User: The target is a DUF2795 domain-containing protein from Amycolatopsis.

Target sequence: MNDHAVGWRIEAFRESDELVEWYSDLPPGTSHHVLERVLGVDDMSMPEGYPVTAEQVRAVLDYFDVPEGAAGPLDDARFAYFVAAFADTRTTKPASGPSSGGQTPP

Starting minibinder: GYYELTALLQDKNGRPVTDLSDLDIFFGDPDIPVTSEAIDPEKGKYRFTIDAKYVTSPENLLLQVTDPNVNVVRPEFRRN

In silico complex, binder last:
């Protein structure tokens, strides 16, 4: 498979039931090397979910200039956060603005 | 050896996917055999296994589902 099929996103899980409350896709082509630098973590080379703090989430949102409302609320008492790899279909065609990324709850 | 991925499968609304029967699930290359096992289908939790002989670049080992309404969330790998 090619490298642009690996996407990264922020995932917020409810502590009460461990289901996702919201997630926000990071720009297509984001590399784990950038995320290691922004998050201050040593190794994100495996395409897994990496636990992060709300402060680290804010750092990622700020670095990528994620629009207000593209990510859900930050509340350390209610949510556990991950920056996680996913199979990113946005990179299999020419990208032209927001598509399958940045899912919000209805 | 083998690699195990444990992940949550959820729809676009964050609801668990409780039935995999209509889904094509693969690790990047659909020709590579994958075994699936339900850990807790009411929570959408499943285990997927691939023989390590098929894995040359584990840093690209992503679980893919062809249904655009299904998300693979919080994948966790374990090498055995």
């Amino acid at each position: 498979m090619n490298d642009h099929a690996v996407g990264w996103r922020i995932e917020a899980f409810r502590e009460s039931d461990e289901l996702v409350e919201w997630y926000s896709d990071l720009p297509p082509g984001t590399s784990h090397h950038v995320l290691e630098r922004v998050l201050g973590v040593d190794d994100m080379s495996m395409p897994e979910g990496y636990p992060v703090t709300a402060e680290q989430v804010r750092a990622v949102l700020d670095y990528f200039d994620v629009p207000e409302g593209a990510a859900g609320p930050l509340d350390d008492a209610r949510f556990a956060y991950f920056v996680a790899a996913f199979a990113d279909t946005r990179t299999t065609k020419p990208a032209s603005g927001p598509s399958s990324g940045g899912q919000t709850p209805p | 050896g083998y690699y195990e991925l444990t992940a949550l499968l959820q729809d676009k609304n964050g609801r668990p996917v409780t039935d995999l029967s209509d889904l094509d699930i693969f690790f990047g290359d659909p020709d590579i055999p994958v075994t699936s096992e339900a850990i807790d289908p009411e929570k959408g939790k499943y285990r997927f296994t691939i023989d390590a002989k098929y894995v040359t670049s584990p840093e690209n080992l992503l679980l893919q589902v062809t249904d655009p309404n299904v998300n693979v969330v919080r994948p966790e790998f374990r090498r055995n």

Model: Every structure and binding effect here, however plausible, is computed rather than measured.

User: What does Pro58Met do in the binder?

Model: Predicted binding is about unchanged, so the start remains the running best. In this loop, proline meets target Met46, while methionine reaches target Val6, His32, Ser45 and Pro47. Binder Leu62 loses target Pro47 and Ala85, so gains and losses may cancel.

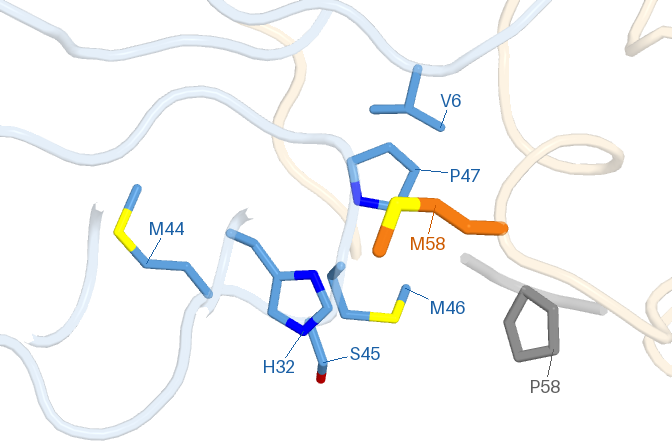
Pro58Met, with the old binder overlaid on the new pose: old side chain gray, new orange, and target residues including Val6, Met46 and Pro47 blue. The close-ups each come from a single predicted structure, whose polar contacts are dashed; the text counts only contacts that most of the models share.

User: What about Asp29Tyr?

Model: This swap is expected to hurt and is dropped. The loop aspartate only grazes target Met1, and the tyrosine cannot be placed reliably, so the contacts offer no explanation.

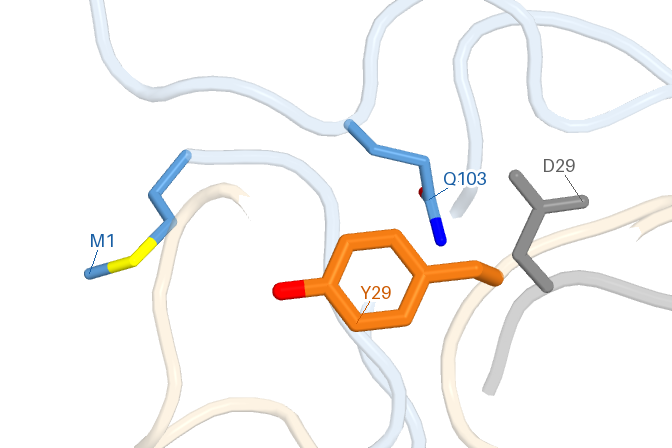
Asp29Tyr with target Met1 and Gln103.

User: And Val73Leu together with Glu76Lys?

Model: The modelled interface improves greatly, making this mutant the running best. On binder strand 4, leucine keeps valine's contacts with target Glu11 and Phe13 and adds Val20. Binder residue 76 merely brushes target Glu48 either way. Leucine's longer hydrophobic reach is a plausible cause, but the swaps are not tested separately.

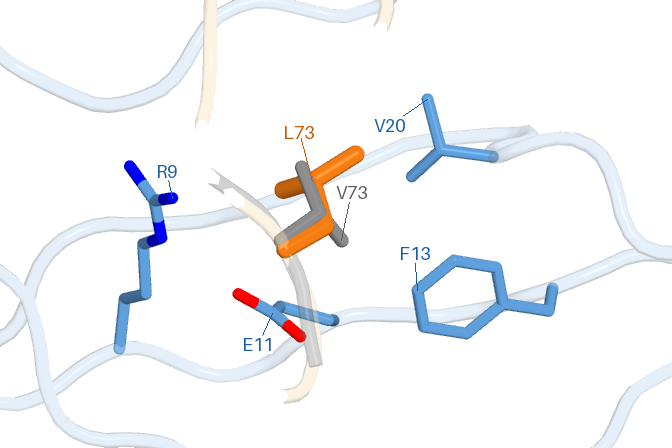
Val73Leu with target Glu11, Phe13 and Val20.

User: How does Asn71Leu fare?

Model: It is predicted to strengthen binding and is kept. Asparagine on strand 4 hydrogen-bonds to target Tyr23; leucine gives up that bond but still rests against the tyrosine, whose ring may prefer a nonpolar neighbor. Binder Gln10 also gains a hydrogen bond to the backbone of target Glu18.

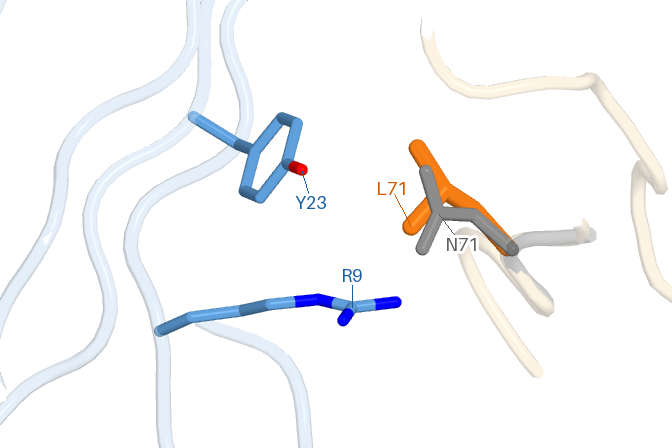
Asn71Leu beside target Arg9 and Tyr23.

User: What happens with Leu73Phe?

Model: The mutant roughly ties in silico, so leucine stays. The ring adds target Arg9 and Tyr23 to leucine's partners, but binder Leu8 loses target Phe13. Extra bulk seems tolerated without being rewarded.

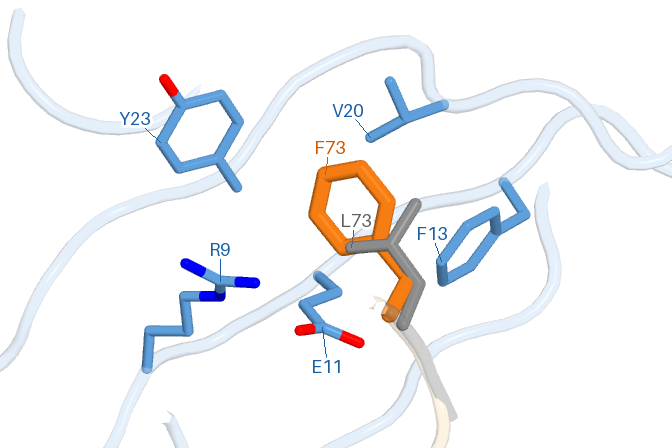
Leu73Phe among target Arg9, Glu11, Phe13, Val20 and Tyr23.

User: What does Pro58Met do on the current running best?

Model: Here it gives a better predicted binder and is carried forward. Residue 58 trades target Met46 for Pro47, which binder Leu61 also meets, and the backbone of binder Glu59 gains a hydrogen bond to target His4. That may outweigh the contacts binder Leu8 and Gln10 lose. The effect of a swap can apparently depend on the surrounding sequence.

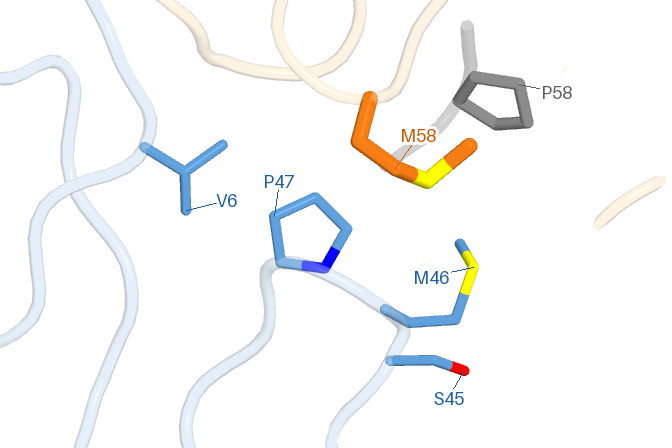
Pro58Met near target Met46 and Pro47, with the old binder overlaid on the new pose.

User: How about Leu62Glu?

Model: The modelled interface deteriorates, so the swap is discarded. This loop leucine nestles among target His4, Val6, Pro47, Ala85, Phe86 and Ala87. Glutamate keeps only Val6, Pro47 and Ala87. It hydrogen-bonds to the Ala87 backbone, but that probably cannot repay placing a charge on a largely nonpolar patch.

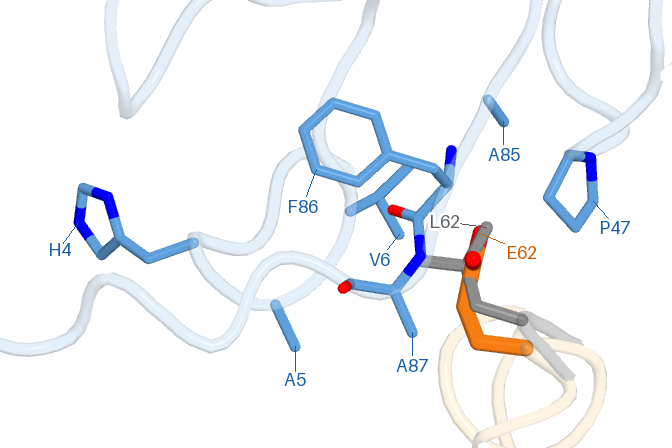
Leu62Glu with target Val6, Pro47, Phe86 and Ala87.

User: And Arg74Tyr?

Model: This mutant is a far poorer predicted binder, and arginine stays. Just past strand 4, either residue makes a backbone hydrogen bond to target Glu11 and touches Phe82, but tyrosine exchanges target Phe13 for Gly49. Arginine's long, flexible, cationic side chain may suit the aromatic pair better than a rigid ring does.

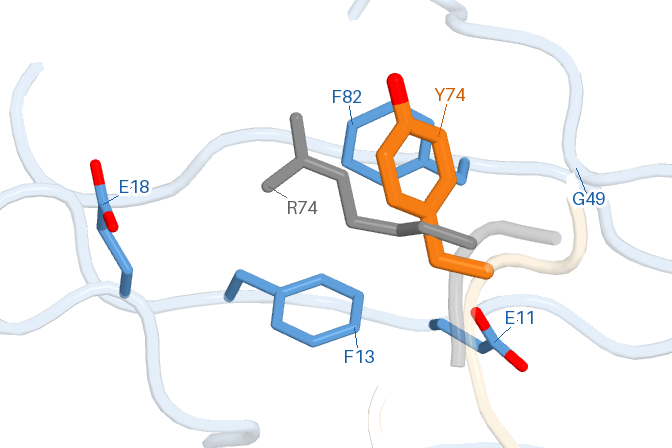
Arg74Tyr with target Glu11, Phe13, Gly49 and Phe82.

User: What comes of Asp11Ile?

Model: Predicted binding holds level, and the swap is not kept. Aspartate on strand 1 only skims target Val20, and isoleucine finds no lasting partner. Binder Pro16 loses target Leu19, apparently at little cost.

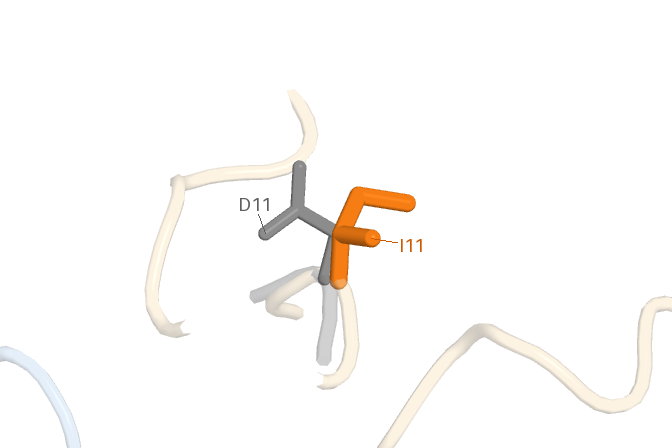
Asp11Ile, with no target residue near enough to draw.

User: What about Gln10Arg with Leu73Phe?

Model: The pair is predicted to weaken binding sharply, and neither is retained. Glutamine on strand 1 hydrogen-bonds to the backbone of target Glu18 and Val20 and leans on Leu19; arginine only rests against Val20. Phenylalanine again adds target Arg9 and Tyr23. Since Leu73Phe alone is neutral on an earlier running best, the lost glutamine bonds are the likelier cause.

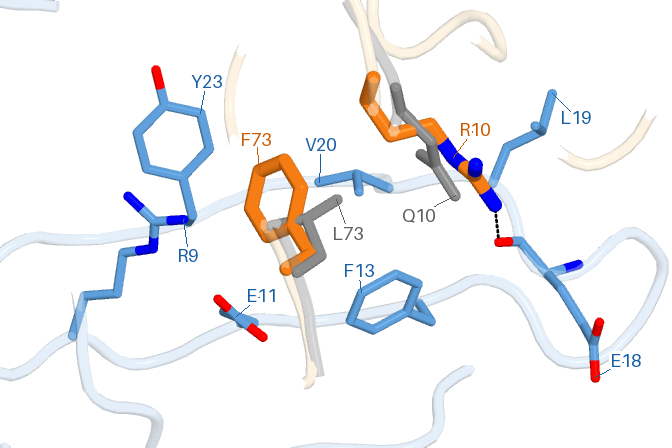
Gln10Arg and Leu73Phe with target Phe13, Glu18, Leu19, Val20 and Tyr23.

User: How does Lys76Arg compare?

Model: It makes little difference in silico, so lysine remains. Both positive side chains on strand 5 scarcely reach target Glu48, which suggests a peripheral position.

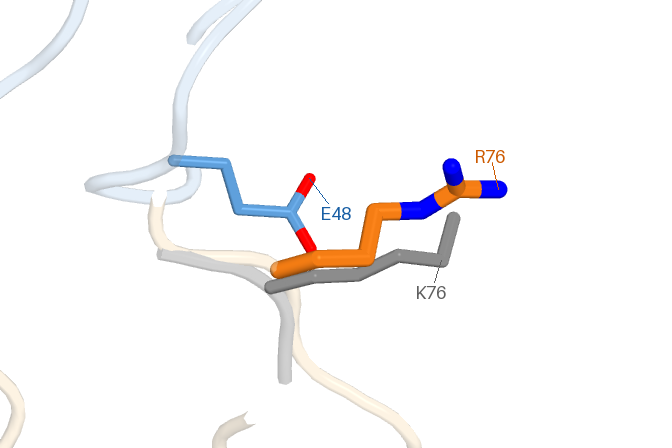
Lys76Arg beside target Glu48.

User: And Pro75Arg?

Model: It underperforms in silico and is set aside. Arginine preserves the loop proline's contact with target Glu48 and its backbone bond to Gly49, while adding target Phe86 and a hydrogen bond to the Ala85 backbone. However, it brings positive charge near target Arg9, and repulsion may outweigh those gains. Binder Gln10 also loses its bond to target Glu18.

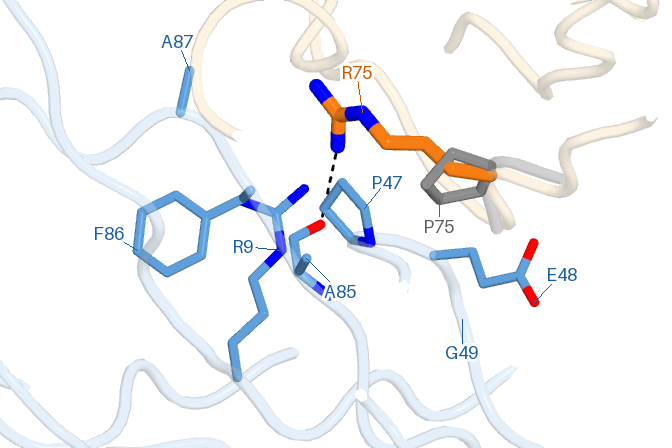
Pro75Arg with target Arg9, Glu48, Gly49, Ala85 and Phe86.

User: What does Glu59Lys do?

Model: It is expected neither to help nor to hurt, and glutamate stays. Lysine leaves target Ala5 and Val6 for closer contact with His4, while the binder's backbone bond to His4 survives. That bond needs no particular side chain, which may explain why charge reversal is tolerated in this loop.

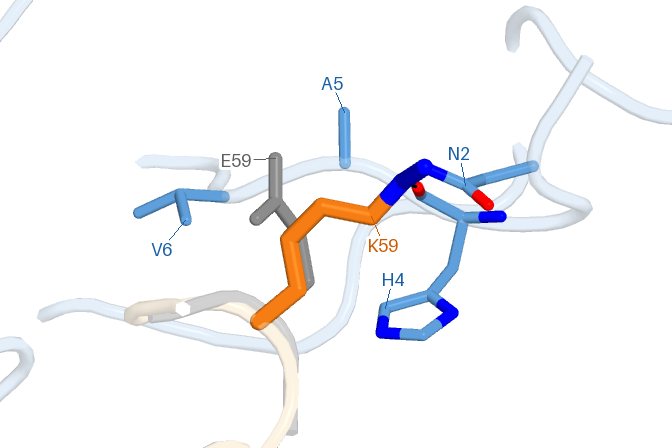
Glu59Lys near target His4, Ala5 and Val6.

User: What happens with Leu62Tyr?

Model: The result is a poorer predicted binder, so leucine remains. The binder shifts position, residue 62 loses target His4 and Ala85, and binder Glu59 loses its bond to target His4, as it does with Leu62Glu. Together, these mutants suggest that the patch prefers a medium-sized nonpolar side chain.

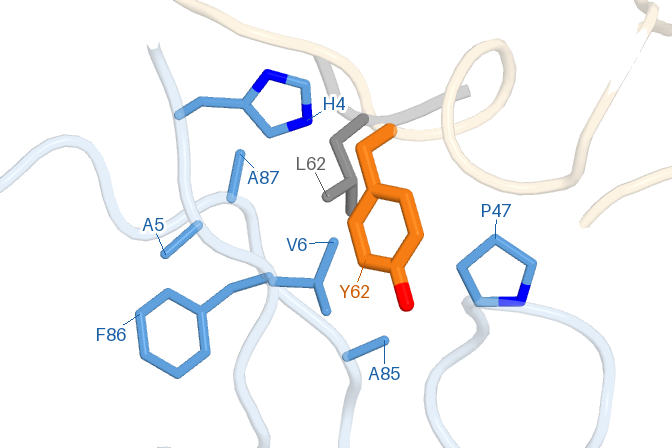
Leu62Tyr among target His4, Val6, Pro47, Ala85 and Phe86.

User: How about Ser57Gln with Leu73His?

Model: The modelled interface deteriorates severely, and both swaps are dropped. The loop serine hardly reaches target Asn2, and glutamine has no stable partner. Histidine hydrogen-bonds to target Glu11 and keeps Phe13 but loses Val20. The bonds from binder Gln10 to target Glu18 and binder Glu59 to target His4 also vanish. A polar ring may suit this site poorly, though neither swap is isolated.

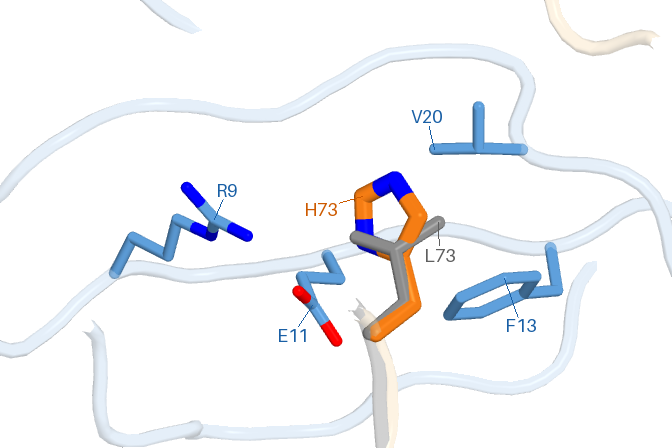
Leu73His with target Glu11, Phe13 and Val20.

User: And Pro75Val?

Model: This swap is predicted to weaken binding and is not adopted. Valine keeps the contact with target Glu48 and the backbone bond to Gly49, so local contacts explain little, although binder Gln64 loses a hydrogen bond to target His4. With arginine also underperforming here, proline's rigidity may be holding the loop in shape.

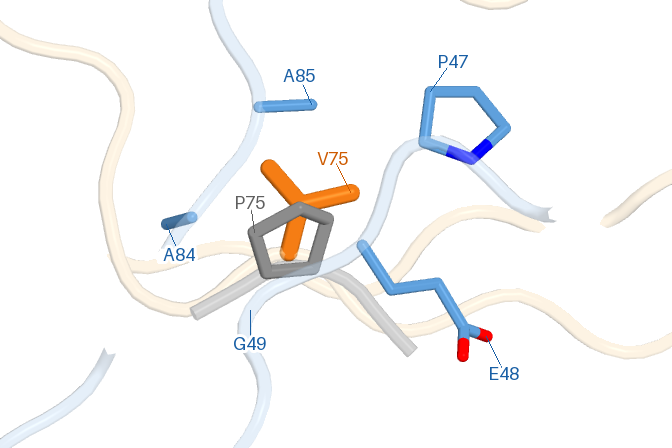
Pro75Val beside target Glu48 and Gly49.

User: Which design is best overall?

Model: The one carrying Pro58Met, Asn71Leu, Val73Leu and Glu76Lys far outperforms the start in silico, with a confidently predicted interface.

Its sequence: GYYELTALLQDKNGRPVTDLSDLDIFFGDPDIPVTSEAIDPEKGKYRFTIDAKYVTSMENLLLQVTDPNVLVLRPKFRRN

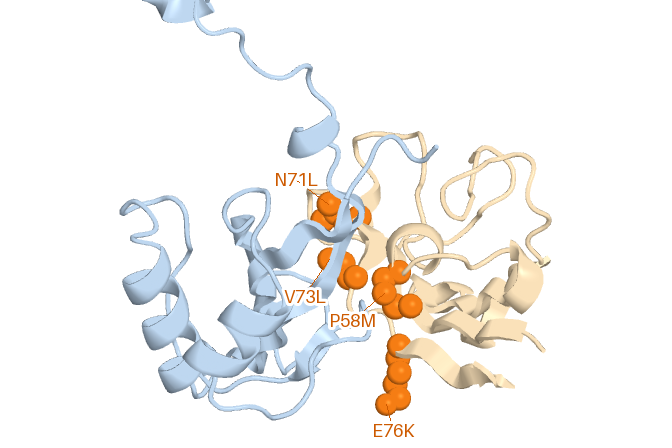
The whole final complex, with the target pale blue, the binder pale orange and side chains that differ from the start as orange spheres.

User: What does this target want from a binder?

Model: The predictions favor moderately sized hydrophobic side chains: binder Leu62 against target Val6, Pro47 and Ala85 through Ala87; Leu71 against target Tyr23; Leu73 against target Phe13 and Val20; and, alongside the other retained swaps, Met58 against target Pro47.

They also favor binder Gln10 bonding to the target backbone, Arg74 lying against target Phe13 and Phe82, and proline at 75. Backbone hydrogen bonds join binder Val72, Arg74, Pro75 and Phe77 to target Arg9, Glu11, Gly49 and Glu48, respectively.

Binder positions 11, 59 and 76 tolerate the swaps tried. The predictions argue against negative charge or a bulky ring at 62, tyrosine at 29 or 74, replacing Pro75 and, less certainly, arginine at 10 or histidine at 73.